# Side-chain swaps in a minibinder against a Tepidiforma nucleotidyltransferase

The target is a nucleotidyltransferase family protein from Tepidiforma.

Target sequence: MDPRTRAIADWVVARLGGDPRIRRIILFGSRARGDARERSDVDLAIEAPGADPVAWDDILAALDEAPTLLQLDVVRLEDAPEALRAAIEREGIELHHAVAA

Starting binder: PSKREQKELLKARLRAHFDEQFRILAAKAGSEGPKGEAAIREFEELEENLFEEWDALSVDPKEVARSFERGKKLADLFVEKFLQ

Backbone model:
Amino acid sequence: MDPRTRAIADWVVARLGGDPRIRRIILFGSRARGDARERSDVDLAIEAPGADPVAWDDILAALDEAPTLLQLDVVRLEDAPEALRAAIEREGIELHHAVAA
Amino acid sequence: PSKREQKELLKARLRAHFDEQFRILAAKAGSEGPKGEAAIREFEELEENLFEEWDALSVDPKEVARSFERGKKLADLFVEKFLQ
């Protein structure tokens, strides 16, 4: 993981890691595979089984404050198509996992 | 102006906006001791990181315009949070 991606990932975990509605935060896509370009998006999958639509919107709004010009492309894991979910589970880097579920 | 020239114009305007926000930050930070010194360093680091990302942008007008507005918003947000 390149230093810029690591910095953004750390910010995301610091911002969201205390949210009880979130079970997992996973980096995926080119930045997780290691073939990202400097301008590549940051692909994040978030598993949030307890979040209603308002809570989900709050999570997205918090991520909009990320200190970067790069676009964060956020997928809710519960809503991801089967093929995408499988790729995330296979290739993703887990940034955060809630201890007690 | 060409797409490249527009990107360079907006880069200069974004840097001017950062300079203005820095002056506001520095005026308050000067009375805050170590907390103020840390804020100055963090703002300078934000600026450095964002302009490295700016240089990597394509010249696509929509991408450039979005990034300009986002850069201004991030500078404003940083200073607003420090002033609260």

All structures and binding effects described here are computed predictions, and none has been measured.

## Round 1: F22R + E42Q + S67N

F22R + E42Q + S67N is favored by the calculation over the starting design. Binder positions 22 (helix 1) and 42 (helix 2) make no lasting contact with the target before or after, and Asn67 in helix 3 only grazes target Leu69, as serine did. Elsewhere, the binder's loop residue Leu57 settles against target Arg39 and Leu69. That added burial may explain the gain, though no single swap can be credited. All three carry forward as the baseline.

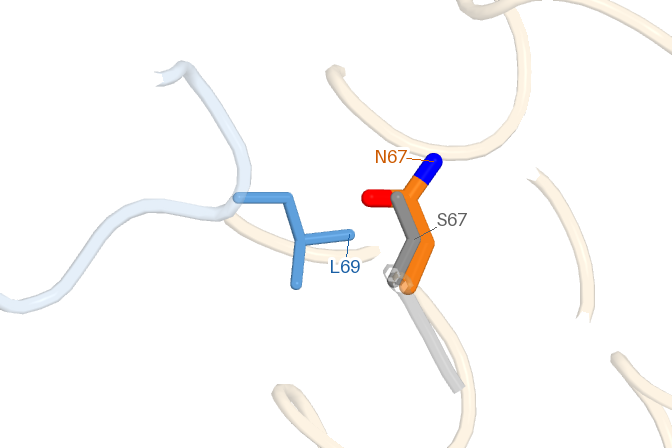
S67N beside target Leu69, with the old side chain in gray, the new one in orange and target residues in blue. Here and below, any dashes link polar atoms that lie close in one sampled model; some don't hold up in repeat predictions, and the text doesn't count them.

## Round 2: L9M + W54F + K81Q

The calculation is indifferent to L9M + W54F + K81Q. Binder position 9, in helix 1, stays clear of the target. In helix 2, Phe54 rests on target Leu69 as tryptophan did, so a smaller ring seems sufficient. Gln81 in helix 3 gives up lysine's salt bridge to target Glu65 and only brushes it, at no evident net cost. The baseline stands.

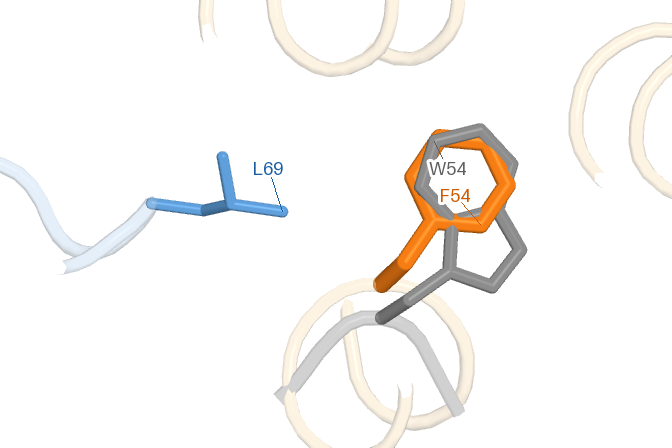
W54F next to target Leu69.

## Round 3: L57Y + R66F + R70H

L57Y + R66F + R70H is strongly disfavored by the calculation. The binder's Arg70, in helix 3, forms a salt bridge with target Asp64 and hydrogen bonds to the backbone of Asp64, Ala66 and Thr68. The shorter, mostly neutral histidine keeps only the contact with target Leu69, and losing that polar network is the likeliest cause.

Binder Tyr57 actually adds packing against target Leu70 and hydrogen bonds to the backbone of Leu69 and Leu70, while Phe66 skims target Gln71 as arginine did. The new contacts do not rescue the set, which is dropped.

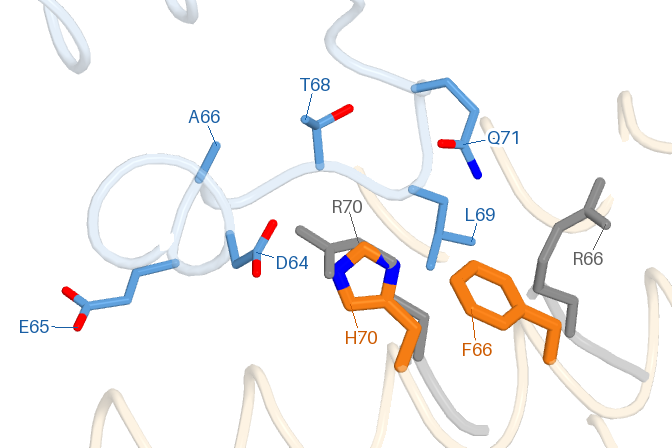
R70H and R66F with target Asp64, Glu65, Ala66, Thr68, Leu69 and Gln71.

## Round 4: A56I + K81Q

A56I + K81Q is neither favored nor disfavored. At the end of binder helix 2, Ile56 leans on target Glu38 just as alanine did, finding no new partner. Binder Gln81 replaces the salt bridge to target Glu65 with a hydrogen bond, again suggesting that the charge is dispensable. The baseline is unchanged.

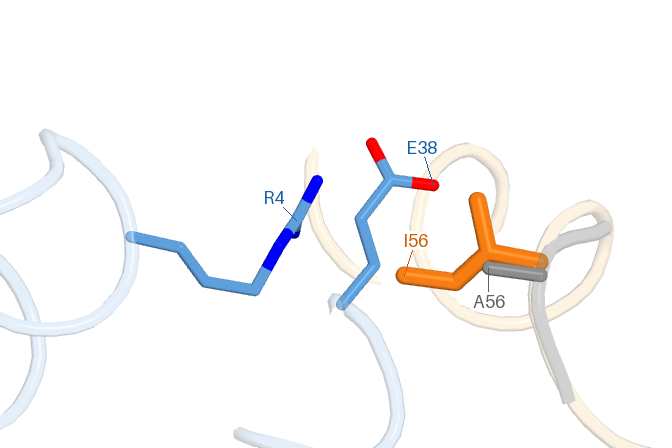
A56I with target Arg4 and Glu38.

## Round 5: N49E + E53T + R70Y

The calculation heavily disfavors N49E + E53T + R70Y, and the binder cannot be placed reliably. In the baseline, binder Asn49 in helix 2 lies against target Arg4. One turn along, Glu53 forms a salt bridge with that arginine and hydrogen bonds to target Thr68 and the Leu69 backbone. Threonine lacks both the reach and the charge, and tyrosine cannot reproduce the hydrogen bonds of binder Arg70. Removing both polar anchors probably outweighs anything Glu49 could offer. The swaps are discarded.

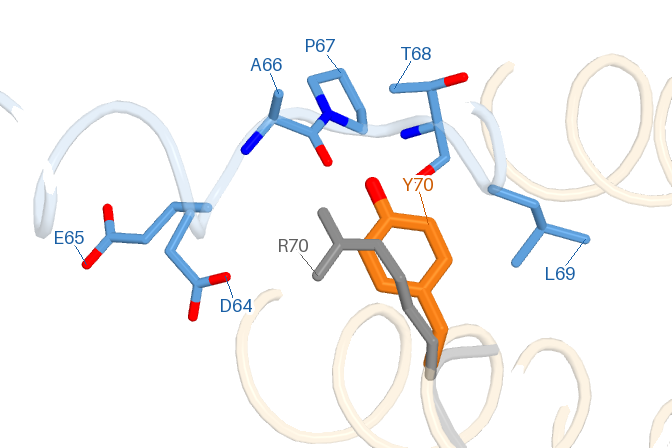
R70Y laid onto the baseline pose, with target Asp64 through Leu69.

## Round 6: L50V + E53K + N67G

L50V + E53K + N67G is also sharply disfavored, with no dependable model of the complex. Binder Lys53 would bring a positive charge to target Arg4, where a carboxylate used to sit. Val50 shortens the helix 2 leucine that covered target Thr68 and Leu69, and Gly67, though at a marginal contact, may loosen binder helix 3. Charge reversal is the obvious suspect, but it is not isolated. The baseline stays.

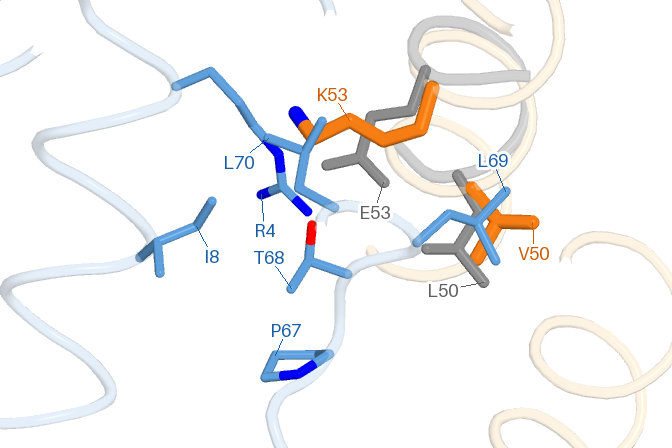
E53K and L50V laid onto the baseline pose, with target Arg4, Ile8 and Pro67 through Leu70.

## Round 7: G71K + K81R

G71K + K81R is disfavored by a wide margin, and the binding position becomes uncertain. Binder Gly71 in helix 3 only just meets target Leu69, and there may be no room for a lysine. Arg81 retains the charge that paired with target Glu65, and this binder position has already accepted glutamine. Crowding at position 71 is therefore my inference. Neither swap is kept.

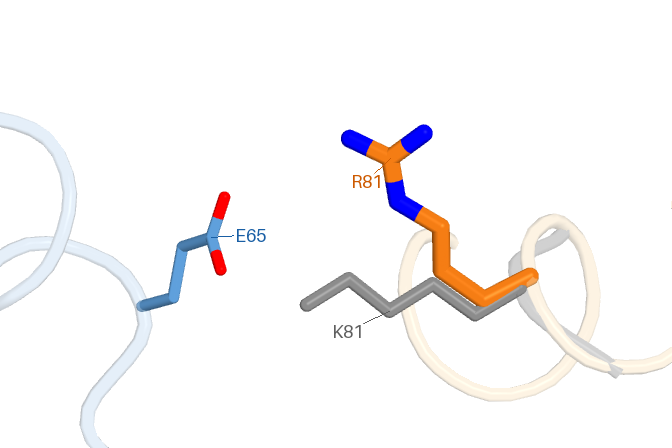
K81R laid onto the baseline pose beside target Glu65.

## Round 8: L46I + R66K + L74E

The calculation strongly disfavors L46I + R66K + L74E and finds no trustworthy arrangement. Binder Leu46 in helix 2 and Leu74 in helix 3 both lie against target Pro67, with Leu74 also touching Thr68. Glu74 would put a charge on this largely nonpolar patch, near the target's acidic Glu65, while Ile46 changes the shape of the contact. Lys66 looks milder, as the binder's arginine there hardly reached target Gln71. The baseline is retained.

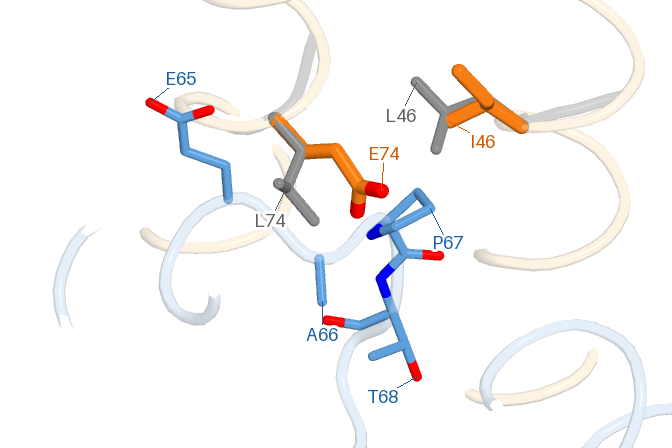
L74E and L46I laid onto the baseline pose, with target Glu65 through Thr68.

## Round 9: R15K + W54F

R15K + W54F comes out level with the baseline. Binder position 15, in helix 1, has no persistent target contact either way, and Phe54 again preserves the packing against target Leu69. The backbone of binder Ala56 picks up a hydrogen bond to target Arg39 without an appreciable predicted benefit. Nothing carries forward.

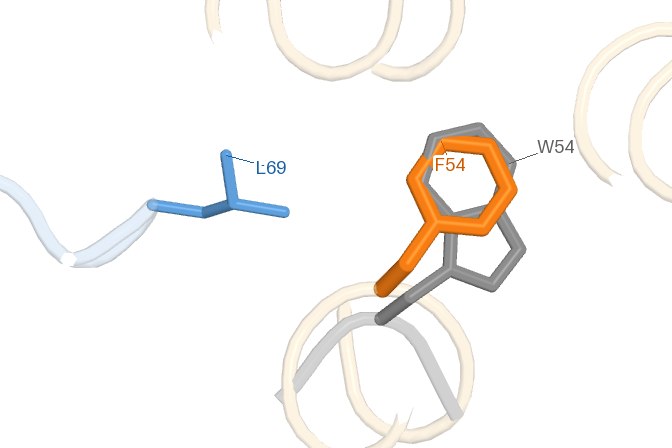
W54F against target Leu69.

## Round 10: L57W + S58W + L74V

L57W + S58W + L74V is disfavored by the calculation. In the binder loop, Trp57 keeps target Arg39 but trades Leu69 for Leu70, and Trp58 lies against Arg39, which serine had only grazed. Binder Val74 holds target Pro67 but loses Thr68.

Binder Asn49, Leu50 and Ala56 also lose their packing with target Arg4, Thr68 and Glu38, respectively, and binder Lys81 comes near the like charge of target Arg15. The bulky rings and shorter valine may together shift how the binder sits. The set is dropped.

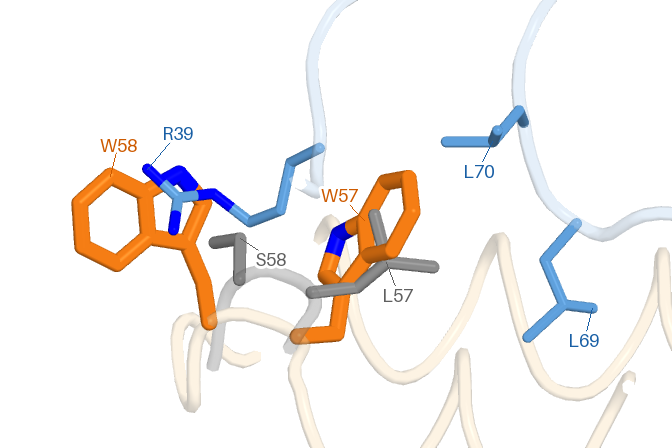
L57W and S58W with target Arg39, Leu69 and Leu70.

## Round 11: L57I + R66L

The calculation disfavors L57I + R66L. Binder Ile57 loses target Leu69 and scarcely reaches Arg39, while Leu66 gives up the faint contact with target Gln71. Binder Leu50 also lets go of target Thr68, and Ala56 of target Glu38. Isoleucine is the same size as leucine but branches closer to the backbone, so shape may matter at position 57. The baseline holds.

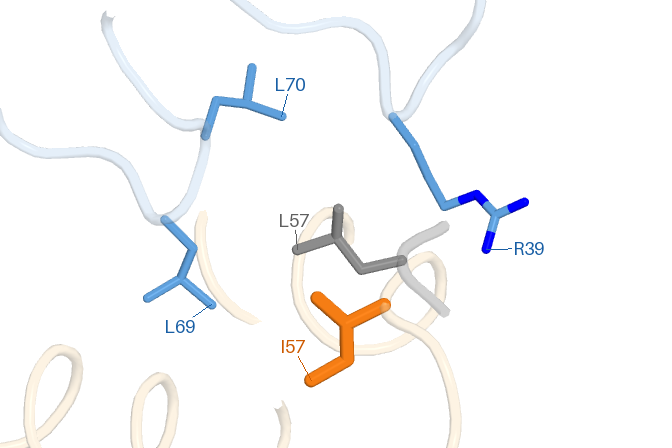
L57I with target Arg39, Leu69 and Leu70.

## Round 12: E53Y + S58W

E53Y + S58W is heavily disfavored, leaving the binder's placement unresolved. Binder Tyr53 has no negative charge for target Arg4, and its ring probably fits poorly where glutamate bonded to target Thr68 and the Leu69 backbone. Trp58 adds bulk near target Arg39 and may share the blame. Both are set aside.

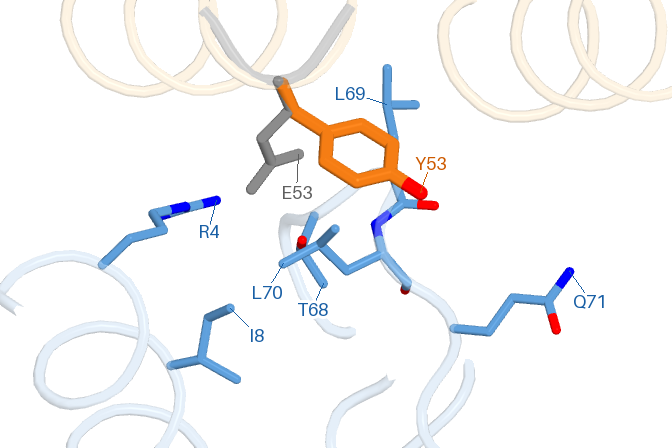
E53Y laid onto the baseline pose, with target Arg4, Ile8 and Thr68 through Gln71.

## Round 13: E47K + S58G

E47K + S58G is disfavored by the calculation, and by a large amount. Binder position 47 in helix 2 has no stable target contact with either charge, and Gly58 loses serine's slight touch on target Arg39. Binder Leu57 comes away from target Arg39 and Leu69, although binder Glu52 gains a salt bridge to target Arg4 and Ala56 now meets Arg39. Losing the leucine's packing may contribute, but the contacts do not readily explain so large a drop. The baseline remains.

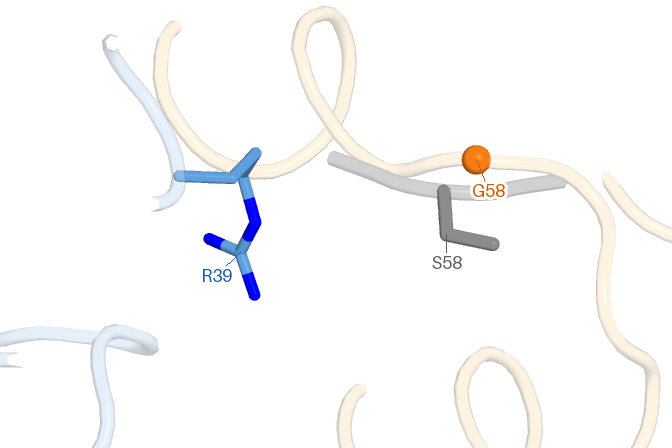
S58G near target Arg39.

## Round 14: E53Q + A56N + L74H

The calculation strongly disfavors E53Q + A56N + L74H, and no convincing complex emerges. Binder Gln53 keeps glutamate's shape but cannot form the salt bridge to target Arg4. Asn56 puts a polar group where alanine touched target Glu38, and His74 replaces the leucine over target Pro67 and Thr68 with a polar ring. The result fits a need for negative charge at binder position 53, though the other swaps could contribute. None is kept.

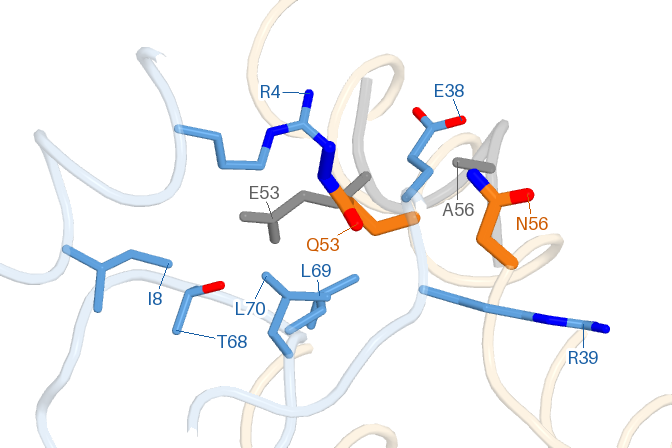
E53Q and A56N with target Arg4, Ile8, Glu38, Arg39 and Thr68 through Leu70.

## Round 15: A56I + S58G

A56I + S58G is favored by the calculation. Binder Ile56 now spans target Glu38 and Arg39, and its backbone hydrogen bonds to Arg39, while Gly58 only skims that arginine, as serine did. Around target Arg4, binder Asn49 exchanges packing for a hydrogen bond, Glu52 adds a salt bridge and Glu53 gains packing.

A56I was neutral alongside K81Q, and S58G was strongly disfavored alongside E47K, so context evidently matters. Glycine may let the loop adjust while isoleucine supplies a larger surface to rest on the target. The pair joins the baseline.

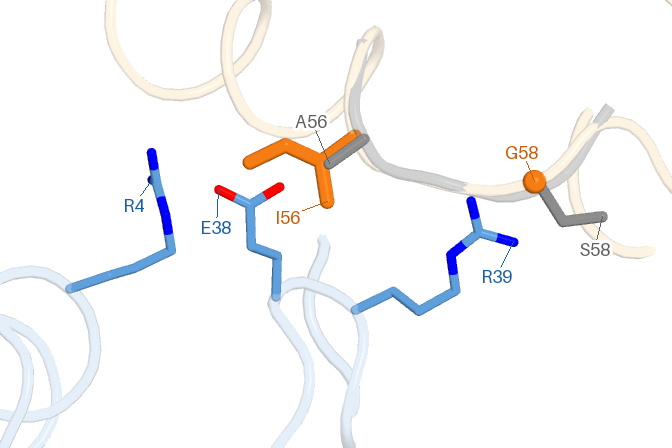
A56I and S58G with target Arg4, Glu38 and Arg39.

## Round 16: E53V + I56Q + N67M

E53V + I56Q + N67M is sharply disfavored against the updated baseline, and the predicted placement is unreliable. Binder Val53 can make neither the salt bridge to target Arg4 nor glutamate's hydrogen bonds to Thr68 and Leu69. Gln56 replaces the branched hydrocarbon lying across target Glu38 and Arg39, and Met67 alters a marginal contact with target Leu69. Loss of the glutamate is again the likeliest cause, and the set is dropped.

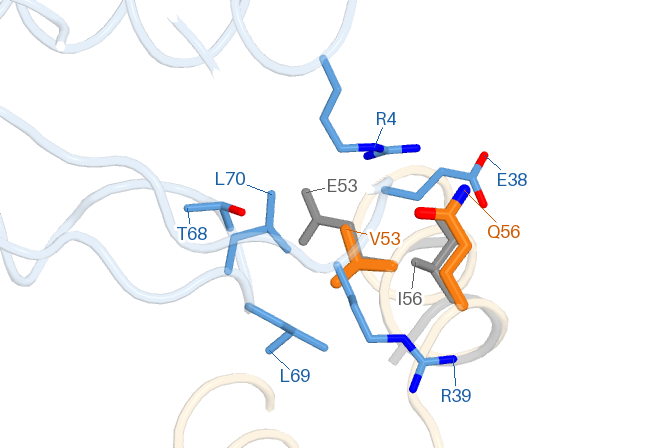
E53V and I56Q laid onto the baseline pose, with target Arg4, Glu38, Arg39 and Thr68 through Leu70.

## Round 17: L46A + R70L

The calculation heavily disfavors L46A + R70L and cannot settle where the binder sits. Binder Ala46 is probably too short to cover target Pro67. Leu70 in the binder might still touch target Leu69, but it offers nothing to Asp64 or the neighboring backbone, which arginine engaged. The baseline is kept.

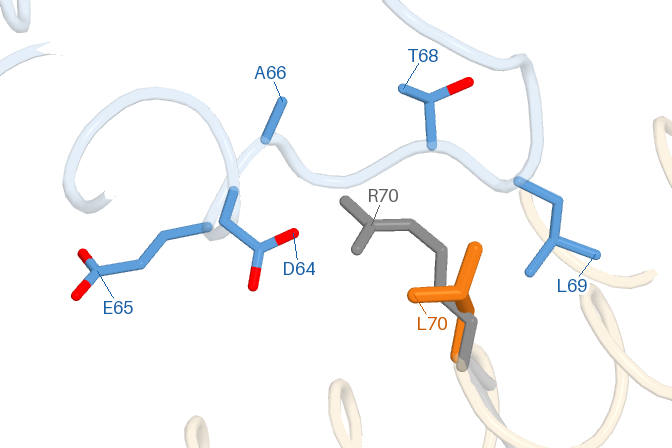
R70L laid onto the baseline pose, with target Asp64, Glu65, Ala66, Thr68 and Leu69.

## The resulting design and what the target asks for

The best design is the round 15 baseline, F22R + E42Q + A56I + S58G + S67N. It is favored over the start, and its interface is predicted with confidence.

Final binder: PSKREQKELLKARLRAHFDEQRRILAAKAGSEGPKGEAAIRQFEELEENLFEEWDILGVDPKEVARNFERGKKLADLFVEKFLQ

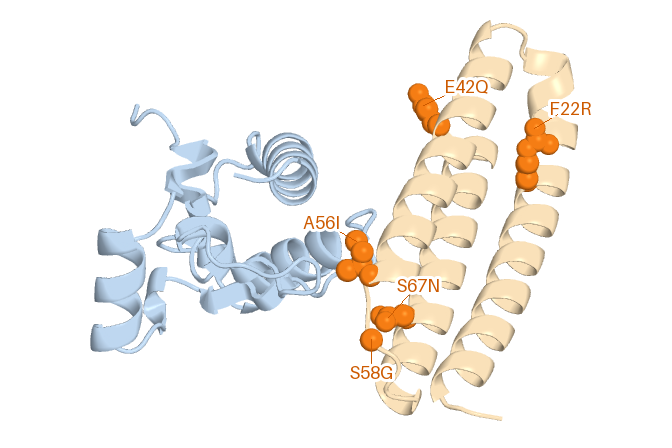
The final complex, with the target in pale blue, the binder in pale orange and side chains that differ from the start as orange spheres.

The predictions favor a binder that grips the target's Asp64 to Leu69 stretch with two charged anchors. Binder Glu53 pairs with target Arg4 and bonds to Thr68 and the Leu69 backbone, while binder Arg70 pairs with target Asp64 and bonds to the adjoining backbone. Every variant replacing either is strongly disfavored, though always in the company of other swaps. Binder Asn49 and Glu52 give further polar support at target Arg4, as binder Lys73 does at target Asp64.

Around these anchors, the predictions favor well-fitted nonpolar side chains on the binder: Leu46 and Leu74 on target Pro67, Leu50 on Thr68 and Leu69, and tryptophan or phenylalanine at 54 on Leu69. At the target's Glu38 and Arg39, they favor binder Ile56 paired with Gly58, with Leu57 bridging target Arg39 and Leu69. Binder position 81 accepts lysine or glutamine opposite target Glu65.

The changes to avoid, on these predictions, are losing either anchor, shortening the binder's interface leucines or making them polar, and putting large rings into its loop at 57 and 58. A long side chain at binder position 71 and charge reversal at 47 also look risky, though neither was tried alone.